# Mutating a minibinder against S-adenosylmethionine decarboxylase

The target is an archaeal S-adenosylmethionine decarboxylase proenzyme.

Target sequence: MPKEETKKYPLIKPIKVNELLVDLYHCQADLNNETALLTLVTEAAKKAGAHVLQASVHRFSPMGCSVVVILKETHISIHTWPEFGFAALDIFLCGESLDPYVAWNHIKEALKPETFEIKELPREIK

Starting binder sequence: NREVERYIRRMKRLMKKTLEALKAGDEEAFERYVRAFYKTKLKARRAARKAGDEEGLATIRKLQREMFMDNPEVREALAQ

This is the structural model for those sequences.
């Protein structure tokens, strides 16, 4: 490894997190039950070691739900289109020891999508 | 499977009622029938999976597509 020069000030490492953006296709579970979705998202956050601060849910007419859960470790949100069996999931956990895949796996098992696509979005807090 | 067929017939009736409500401008009835169709589909899919009725599952998926994707007026109303 190359030698690094000693700096006058200590180096500050950025906090690195991966946000998960997941598109869920043809979910077999009920995507139009706002209470069940709120419970699911809050339980997924707790399972991943996050701490729930506030949660909001909105039910669209005639169908569809939006759930946003604010955490000490930032947020998890889900938006559903039951008519397509589609859900858009955003898992943003700010904590080096927090694994967003724990929350994803919990949600995946509950919603039972036929297929899904995951994008990892690296974020640096510096 | 006879239970799956009964649910499918109900889905078809609800599709017709949804279109009638939409053409009549009856928003409350439209919302009611759309939600009833979705709930019936969930029950039909559950029954078809339990019975191993693959033909029923294919029919249910086709009806959902016809209801929500193949009808531009319904699709537009849902986008509001």
């Amino acid at each position: 490894m190359p030698k690094e020069e000693t700096k006058k000030y200590p180096l500050i490492k950025p906090i690195k997190v991966n946000e998960l953006l997941v598109d869920l296709y043809h979910c077999q579970a009920d995507l139009n039950n706002e209470t069940a979705l709120l419970t699911l998202v809050t339980e997924a956050a707790k399972k991943a070691g996050a701490h729930v601060l506030q949660a909001s849910v909105h039910r669209f007419s005639p169908m569809g739900c939006s759930v946003v859960v604010i955490l000490k470790e930032t947020h998890i949100s889900i938006h559903t289109w039951p008519e397509f069996g589609f859900a858009a999931l955003d898992i943003f956990l700010c904590g080096e020891s927090l694994d967003p895949y724990v929350a994803w796996n919990h949600i995946k098992e509950a919603l039972k999508p036929e297929t899904f696509e995951i994008k990892e979005l690296p974020r640096e807090i510096k | 499977n006879r239970e799956v067929e009964r649910y499918i017939r109900r889905m078809k009736r609800l599709m017709k009622k949804t279109l009638e409500a939409l053409k009549a401008g009856d928003e409350e009835a439209f919302e009611r029938y759309v939600r009833a169709f979705y709930k019936t589909k969930l029950k039909a899919r559950r029954a078809a999976r339990k019975a191993g009725d693959e033909e029923g599952l294919a029919t249910i998926r086709k009806l959902q597509r016809e209801m929500f994707m193949d009808n531009p007026e319904v699709r537009e109303a849902l986008a509001q």

All structures and binding effects described here come from computation, and none has been measured.

## 1. R45Y + R49Q + Q64I

The starting binder is the first template. Its R45 grazes target C27 and Q28, R49 rests against Q28, and Q64 hydrogen-bonds to the target's E83 backbone. The predicted effect of the three mutations on binding is unfavorable. The mutant cannot be placed reliably on the target, so the cause is unclear.

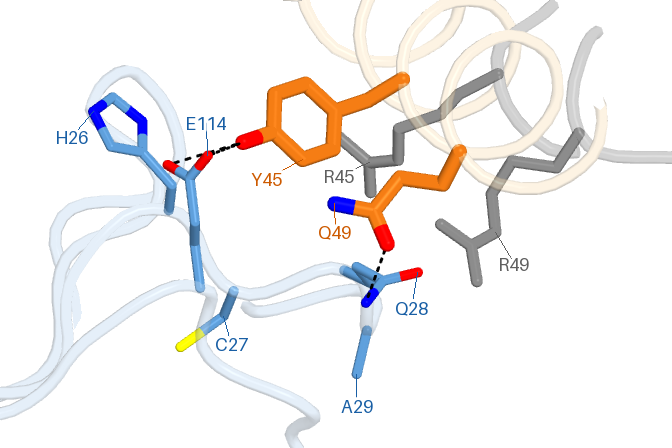
R45Y and R49Q near target C27, Q28 and E114, with old side chains gray, new ones orange and target residues blue. Only one of the repeated predictions is pictured each time, with dashes for its possible hydrogen bonds; the text goes by what most predictions agree on, which may be fewer bonds.

## 2. E31D + Y38F + R61N + F68R

Binder E31 hydrogen-bonds to target S61, and Y38 to the L31 backbone. Binder R61 forms a salt bridge with target E114, while F68 lies against M63 and E83. This combination is predicted to hinder binding, and no dependable complex emerges. Losing the tyrosine hydroxyl or putting a charge beside target M63 could each contribute.

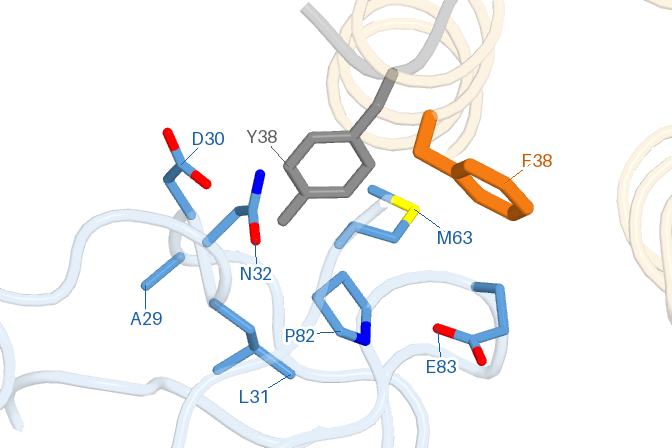
Y38F with target L31, N32, M63 and P82.

## 3. F30Y + L42V + R45Y + L78Q

Binder F30 brushes target P62 and L78 rests on it; L42 meets target D30, and R45 skims C27 and Q28. Set against the template, the mutant's predicted binding is inferior. Its placement is uncertain, but glutamine may be too polar for the proline ring that leucine covers.

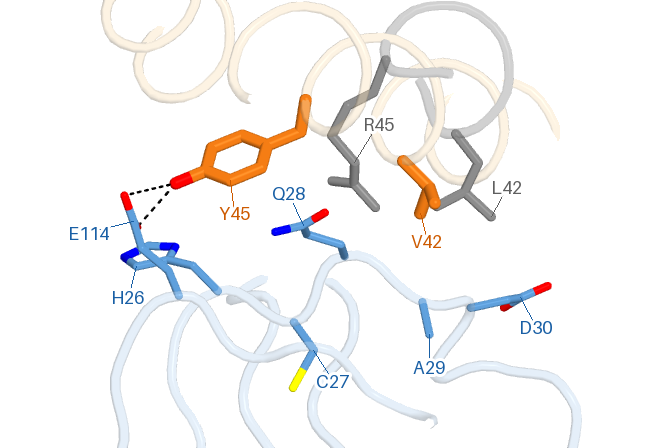
R45Y and L42V near target Q28, A29 and D30.

## 4. R35E + R45K + R49A + Q64L

Binder R35 hydrogen-bonds to the target's P62 backbone, close to the like charge of target R59. Binder R45 and R49 meet target Q28, and Q64 bonds to the E83 backbone. We would expect this mutant to bind more weakly than the template. No trustworthy structure shows why; any benefit from reversing the charge at 35 appears insufficient.

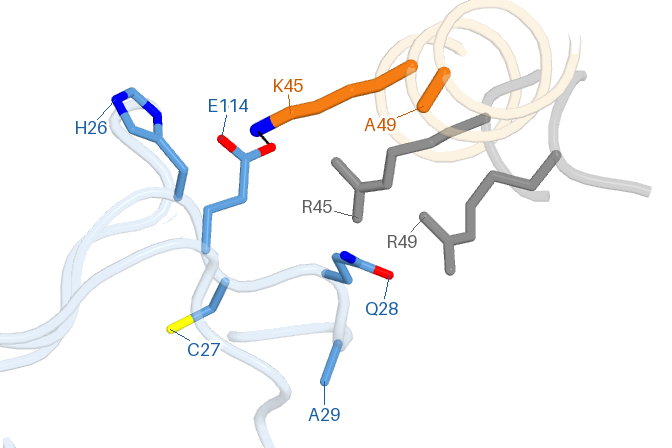
R45K and R49A near target C27, Q28 and E114.

## 5. L42V + R45W + F68W

Binder L42 touches target D30, R45 grazes C27 and Q28, and F68 covers M63 and E83. According to the prediction, the mutant binds worse than the template. Its position is unresolved, although two bulky tryptophans and a shortened side chain could plausibly spoil the fit.

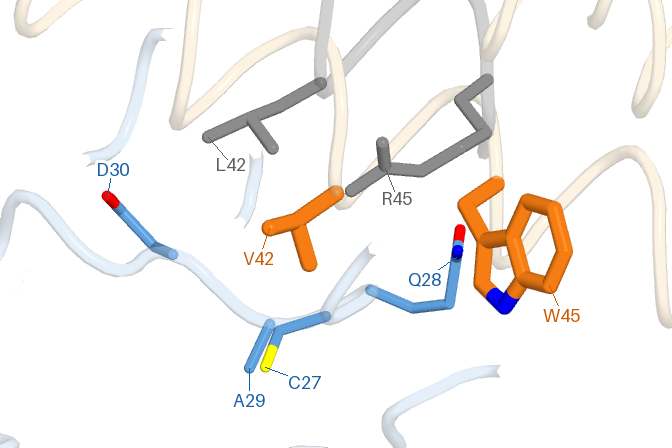
R45W and L42V near target C27, Q28 and D30.

## 6. F30L + Y38F + L78Y

Binder F30 and L78 sit by target P62. Binder Y38 lies against target N32, M63 and P82 and hydrogen-bonds to the L31 backbone. The computed effect on binding is unfavorable, with no reliable placement. Phenylalanine cannot make that hydrogen bond, a possible weakness shared with mutant 2, though both carry other mutations.

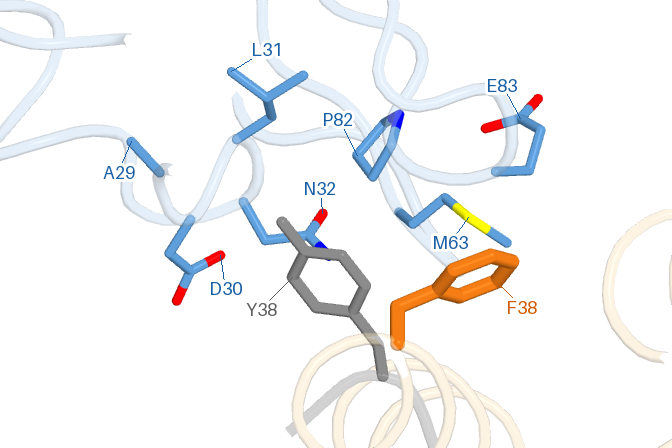
Y38F among target D30, L31, N32 and P82.

## 7. R35Q + L78M

Binder R35 bonds to the target's P62 backbone near positively charged R59, and binder L78 touches only P62. For this binder, the pair is predicted to help binding greatly.

Q35 keeps the backbone hydrogen bond and adds contact with target M63. M78 reaches target P62, M63 and E83, and binder F30 settles onto P62. Neutral glutamine probably relieves repulsion, while flexible methionine may fit the surface more fully. Their contributions cannot be separated, and both enter the template.

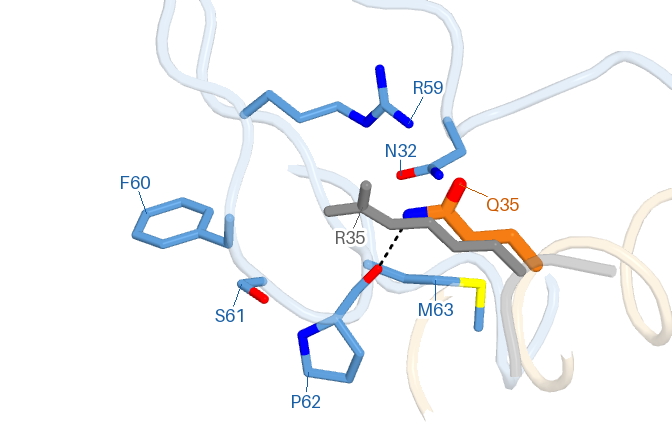
R35Q beside target R59, P62 and M63.

## 8. V34N + R61S

Binder V34 rests against target M63, and R61 pairs with target E114. Compared with the template, the mutant's predicted binding is far inferior, and its placement is unreliable. Asparagine may be poorly suited to the nonpolar methionine surface, though the salt bridge is removed too.

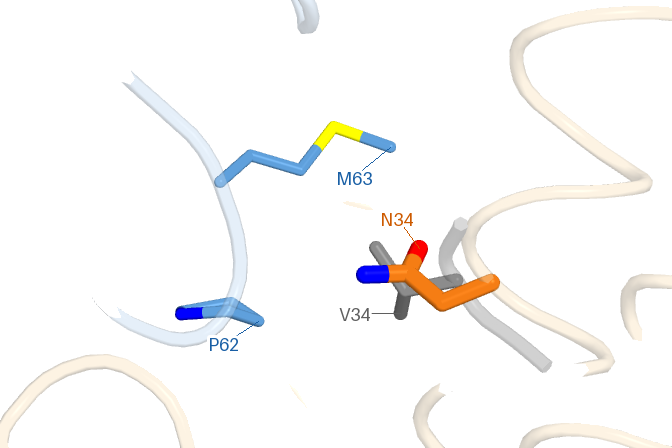
V34N beside target P62 and M63.

## 9. Y38R + M78V

Binder Y38 now hydrogen-bonds to the backbones of target A29 and L31 and touches D30, N32, M63 and P82. Binder M78 spans target P62, M63 and E83. We would expect much weaker binding than the template's. No credible complex results; arginine presumably cannot replace the snug aromatic ring, and valine lacks methionine's reach.

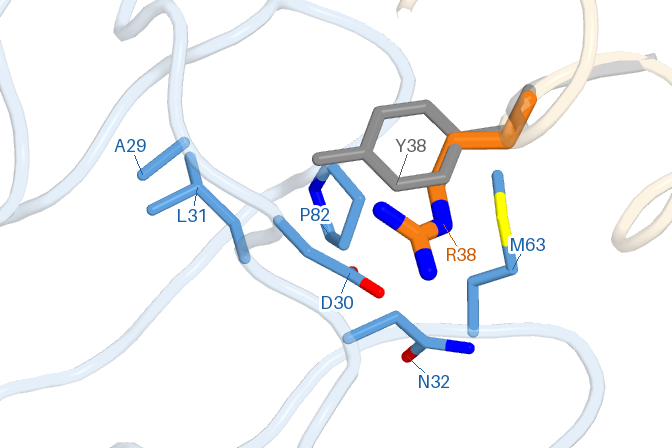
Y38R near target A29, L31, M63 and P82, with the mutant laid onto the earlier design's pose.

## 10. E31Q + L42H + R61Q + M78Y

Binder E31 bonds to target S61, L42 touches D30, R61 pairs with E114, and M78 spans P62, M63 and E83. The prediction has this mutant binding far worse than the template. Without a dependable structure the cause stays open, though rigid tyrosine at 78 also features in the weaker mutant 6.

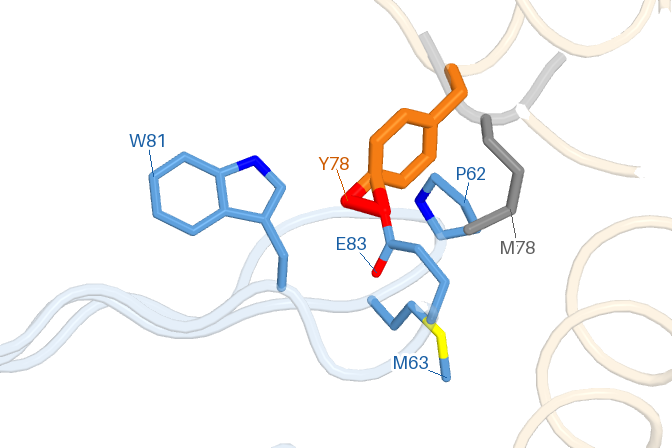
M78Y near target P62, M63 and E83.

## 11. R45K + Q64L

In this template, binder R45 forms a salt bridge with target E114, and Q64 bonds to the target's E83 backbone. The predicted effect on binding is essentially null.

K45 only grazes E114, and L64 makes no lasting contact. Binder V34 also loses target M63, and Y38 its bond to A29. These interactions appear dispensable here, and the template is unchanged.

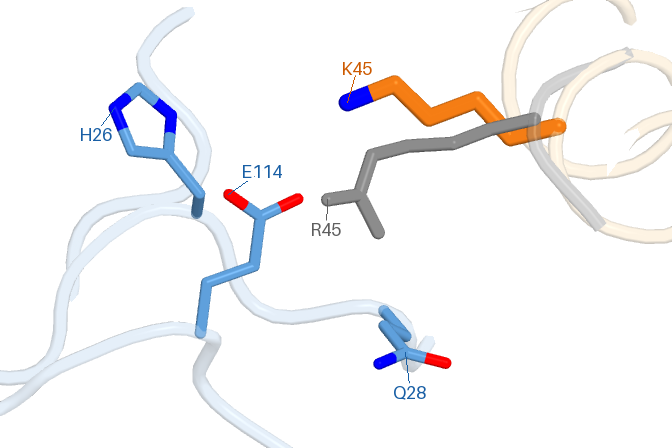
R45K near target Q28 and E114.

## 12. E31A + Q35R + M78L

Binder E31 hydrogen-bonds to target S61, while Q35 and M78 both touch target M63. These mutations are predicted to hinder binding.

A31 keeps contact with target P62 but loses the S61 bond. R35 and L78, the starting residues, both miss M63. Binder V34 gains target P62, but F30 loses it, and Y38 loses A29 and D30. Poorer coverage of the P62 and M63 loop is a likely cause.

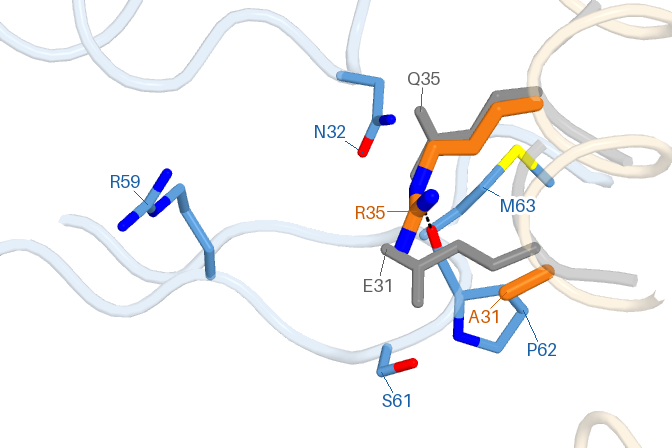
Q35R and E31A near target R59, S61, P62 and M63.

## 13. L42I + R49Q + R61I + M78L

Binder L42 rests on target D30, R49 hydrogen-bonds to Q28, R61 pairs with E114, and M78 spans P62, M63 and E83. Against the template, predicted binding is far inferior.

Q49 keeps the Q28 bond, but I42 only skims the target and I61 makes no lasting contact. L78 again misses target M63, as does Q35, and F30 leaves P62. Looser packing at both positions 42 and 78 may explain the decline.

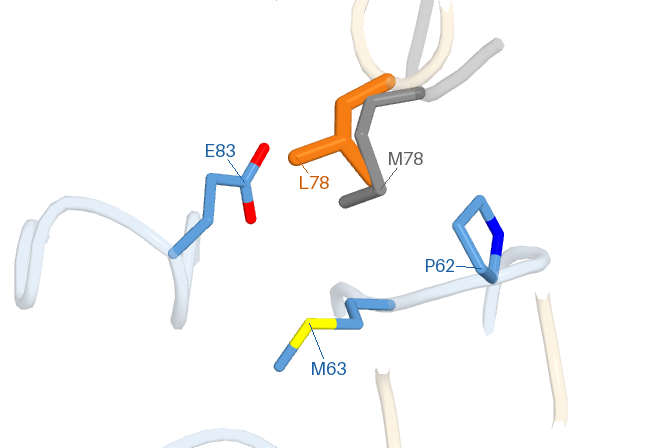
M78L beside target P62, M63 and E83.

## 14. Y38M + L42K

Binder Y38 bonds to the target's A29 and L31 backbones, and both it and L42 touch target D30. We would expect this mutant to bind much more weakly than the template. It has no reliable placement. Methionine lacks both ring and hydroxyl, and any attraction between lysine and D30 seems not to compensate.

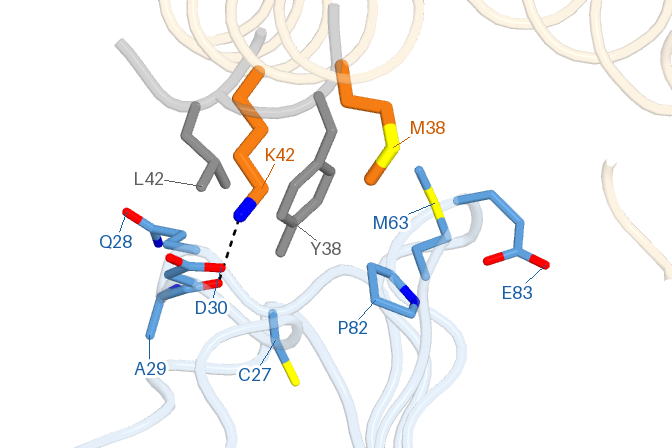
Y38M and L42K near target A29, D30, M63 and P82.

## 15. E31P + Y38E + K39S

Binder E31 bonds to target S61, Y38 sits among D30, N32, M63 and P82, and K39 forms a salt bridge with D30. The mutant is computed to bind far worse than the template, with its position unresolved. Proline may distort the second helix, while the other mutations add negative charge and remove positive charge beside acidic target D30.

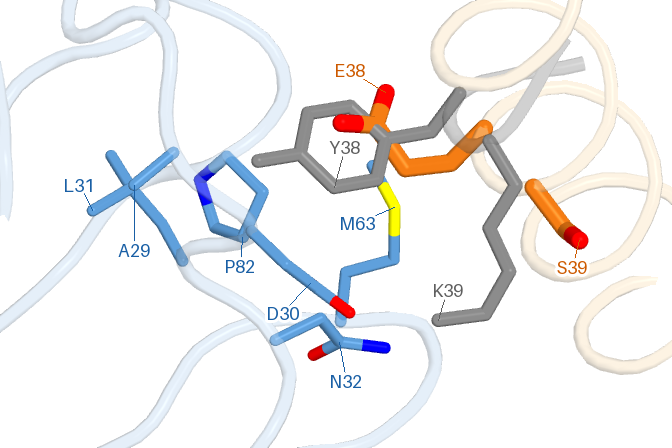
Y38E and K39S near target D30, L31 and N32.

## 16. R61T + Q64T + M69H + D70E

Binder R61 pairs with target E114, Q64 bonds to the E83 backbone, and M69 touches F84; binder D70 has no lasting target contact. The predicted effect on binding is favorable.

H69 hydrogen-bonds to the target's E83 backbone and lies against E83 and F84. T61, T64 and E70 make no steady contacts, and binder R45 fits less closely against target E114. Histidine plausibly contributes by combining a ring with a hydrogen bond, though it is not tested alone. The R61 salt bridge appears unnecessary, and all four mutations enter the template.

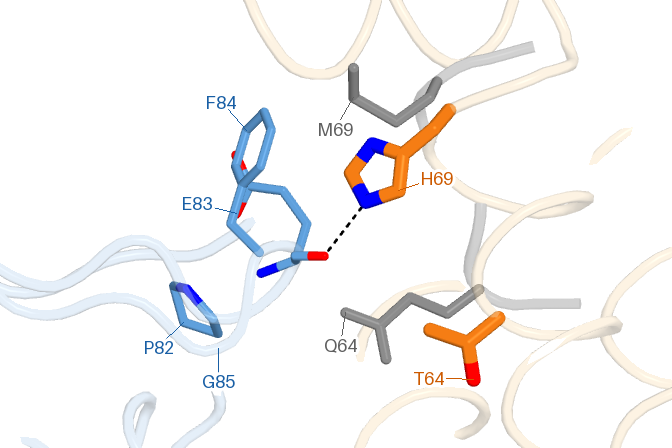
M69H and Q64T near target E83 and F84.

## 17. F30I + V34I + Q35D + R49S

Binder F30 and V34 rest on target P62, Q35 bonds to its backbone and touches M63, and R49 bonds to target Q28. This set is predicted to hinder binding severely.

I30 and S49 lose their contacts, and D35 bonds to target N32 instead. I34 touches both P62 and M63, and binder E31 gains a salt bridge with target R59, while L42 loses A29. The gains apparently cannot offset shorter side chains at 30, 35 and 49.

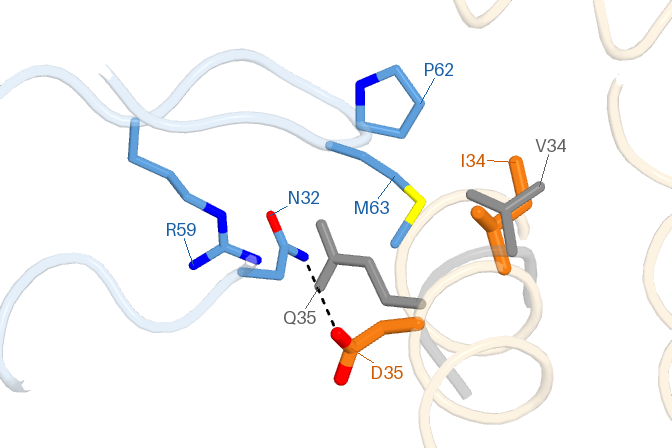
Q35D and V34I near target N32, R59, P62 and M63.

## 18. K41M + A58E + P72E

None of binder K41, A58 and P72 steadily touches the target. Set against the template, the mutant's predicted binding is superior.

The new residues make no steady target contacts either, so contacts do not explain the gain. An effect on the binder's helices or overall charge is possible. All three mutations enter the template.

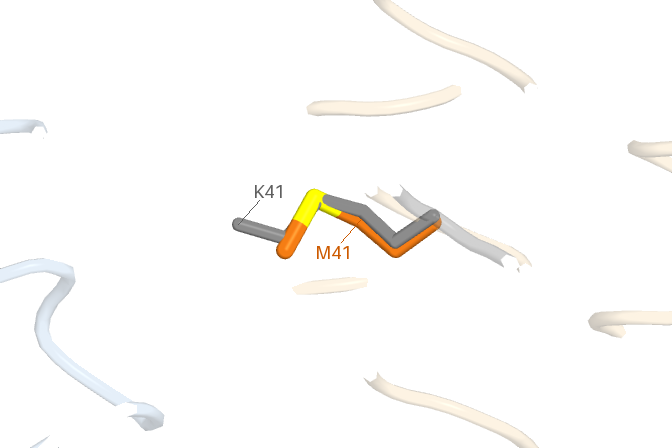
K41M, with no target residue close enough to be drawn.

## 19. F30K + Q35L + Y38H + R45Y

Binder F30 rests on target P62, and Q35 bonds to R59 and the P62 backbone. Binder Y38 bonds to the target's L31 backbone, and R45 pairs with E114. We would expect much weaker binding than the template's.

The binder adopts a different pose. H38 meets target F60, T80 and W81, and Y45 meets D23, F86 and A88; L35 only brushes S61, and K30 has no lasting contact. Removing several anchors together probably undoes the original arrangement.

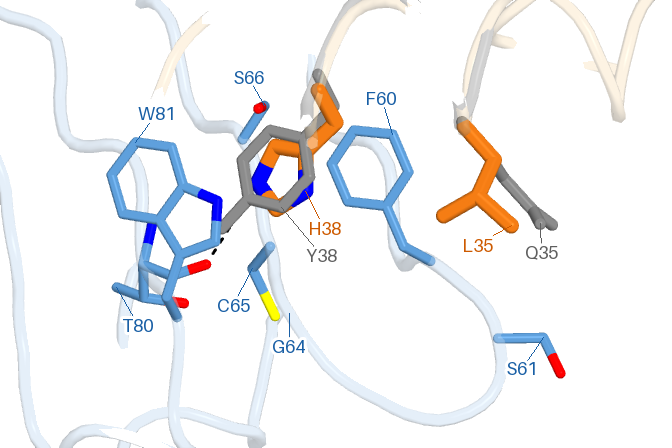
Y38H and Q35L near target F60, S61, T80 and W81, with the old binder laid onto the new pose.

## The final design and what the target favors

Mutant 18 is the best overall, with a confidently modelled interface and far better predicted binding than the starting binder. It carries R35Q + K41M + A58E + R61T + Q64T + M69H + D70E + P72E + L78M.

Final binder sequence: NREVERYIRRMKRLMKKTLEALKAGDEEAFERYVQAFYKTMLKARRAARKAGDEEGLETITKLTREMFHENEEVREAMAQ

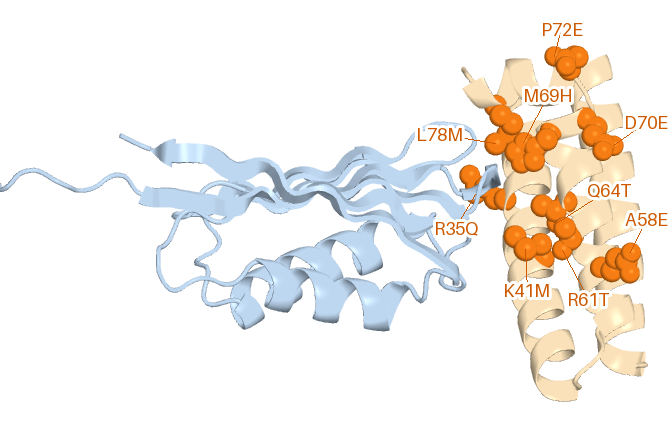
The final complex, with the target pale blue, the binder pale orange and side chains that differ from the start as orange spheres.

Every mutant combines mutations, so preferences at single positions are inferences. The predictions favor covering target P62 and M63 with nonpolar binder side chains: F30, V34, F68 and a flexible methionine at 78. Around this patch they favor E31 bonding to target S61, a neutral glutamine at 35 reaching R59 and the P62 backbone, and histidine at 69 against E83 and F84.

At binder position 38 they favor tyrosine, whose ring meets target M63 and P82 while it hydrogen-bonds to the L31 backbone; every mutant replacing it is predicted to bind worse. Binder K39 and L42 engage target D30, and R49 meets Q28. Salt bridges to target E114 seem less important.

The predictions argue against a positive charge beside target R59, shorter or bulkier replacements for M78, polar substitutions in the nonpolar patch, and any loss of the tyrosine at 38.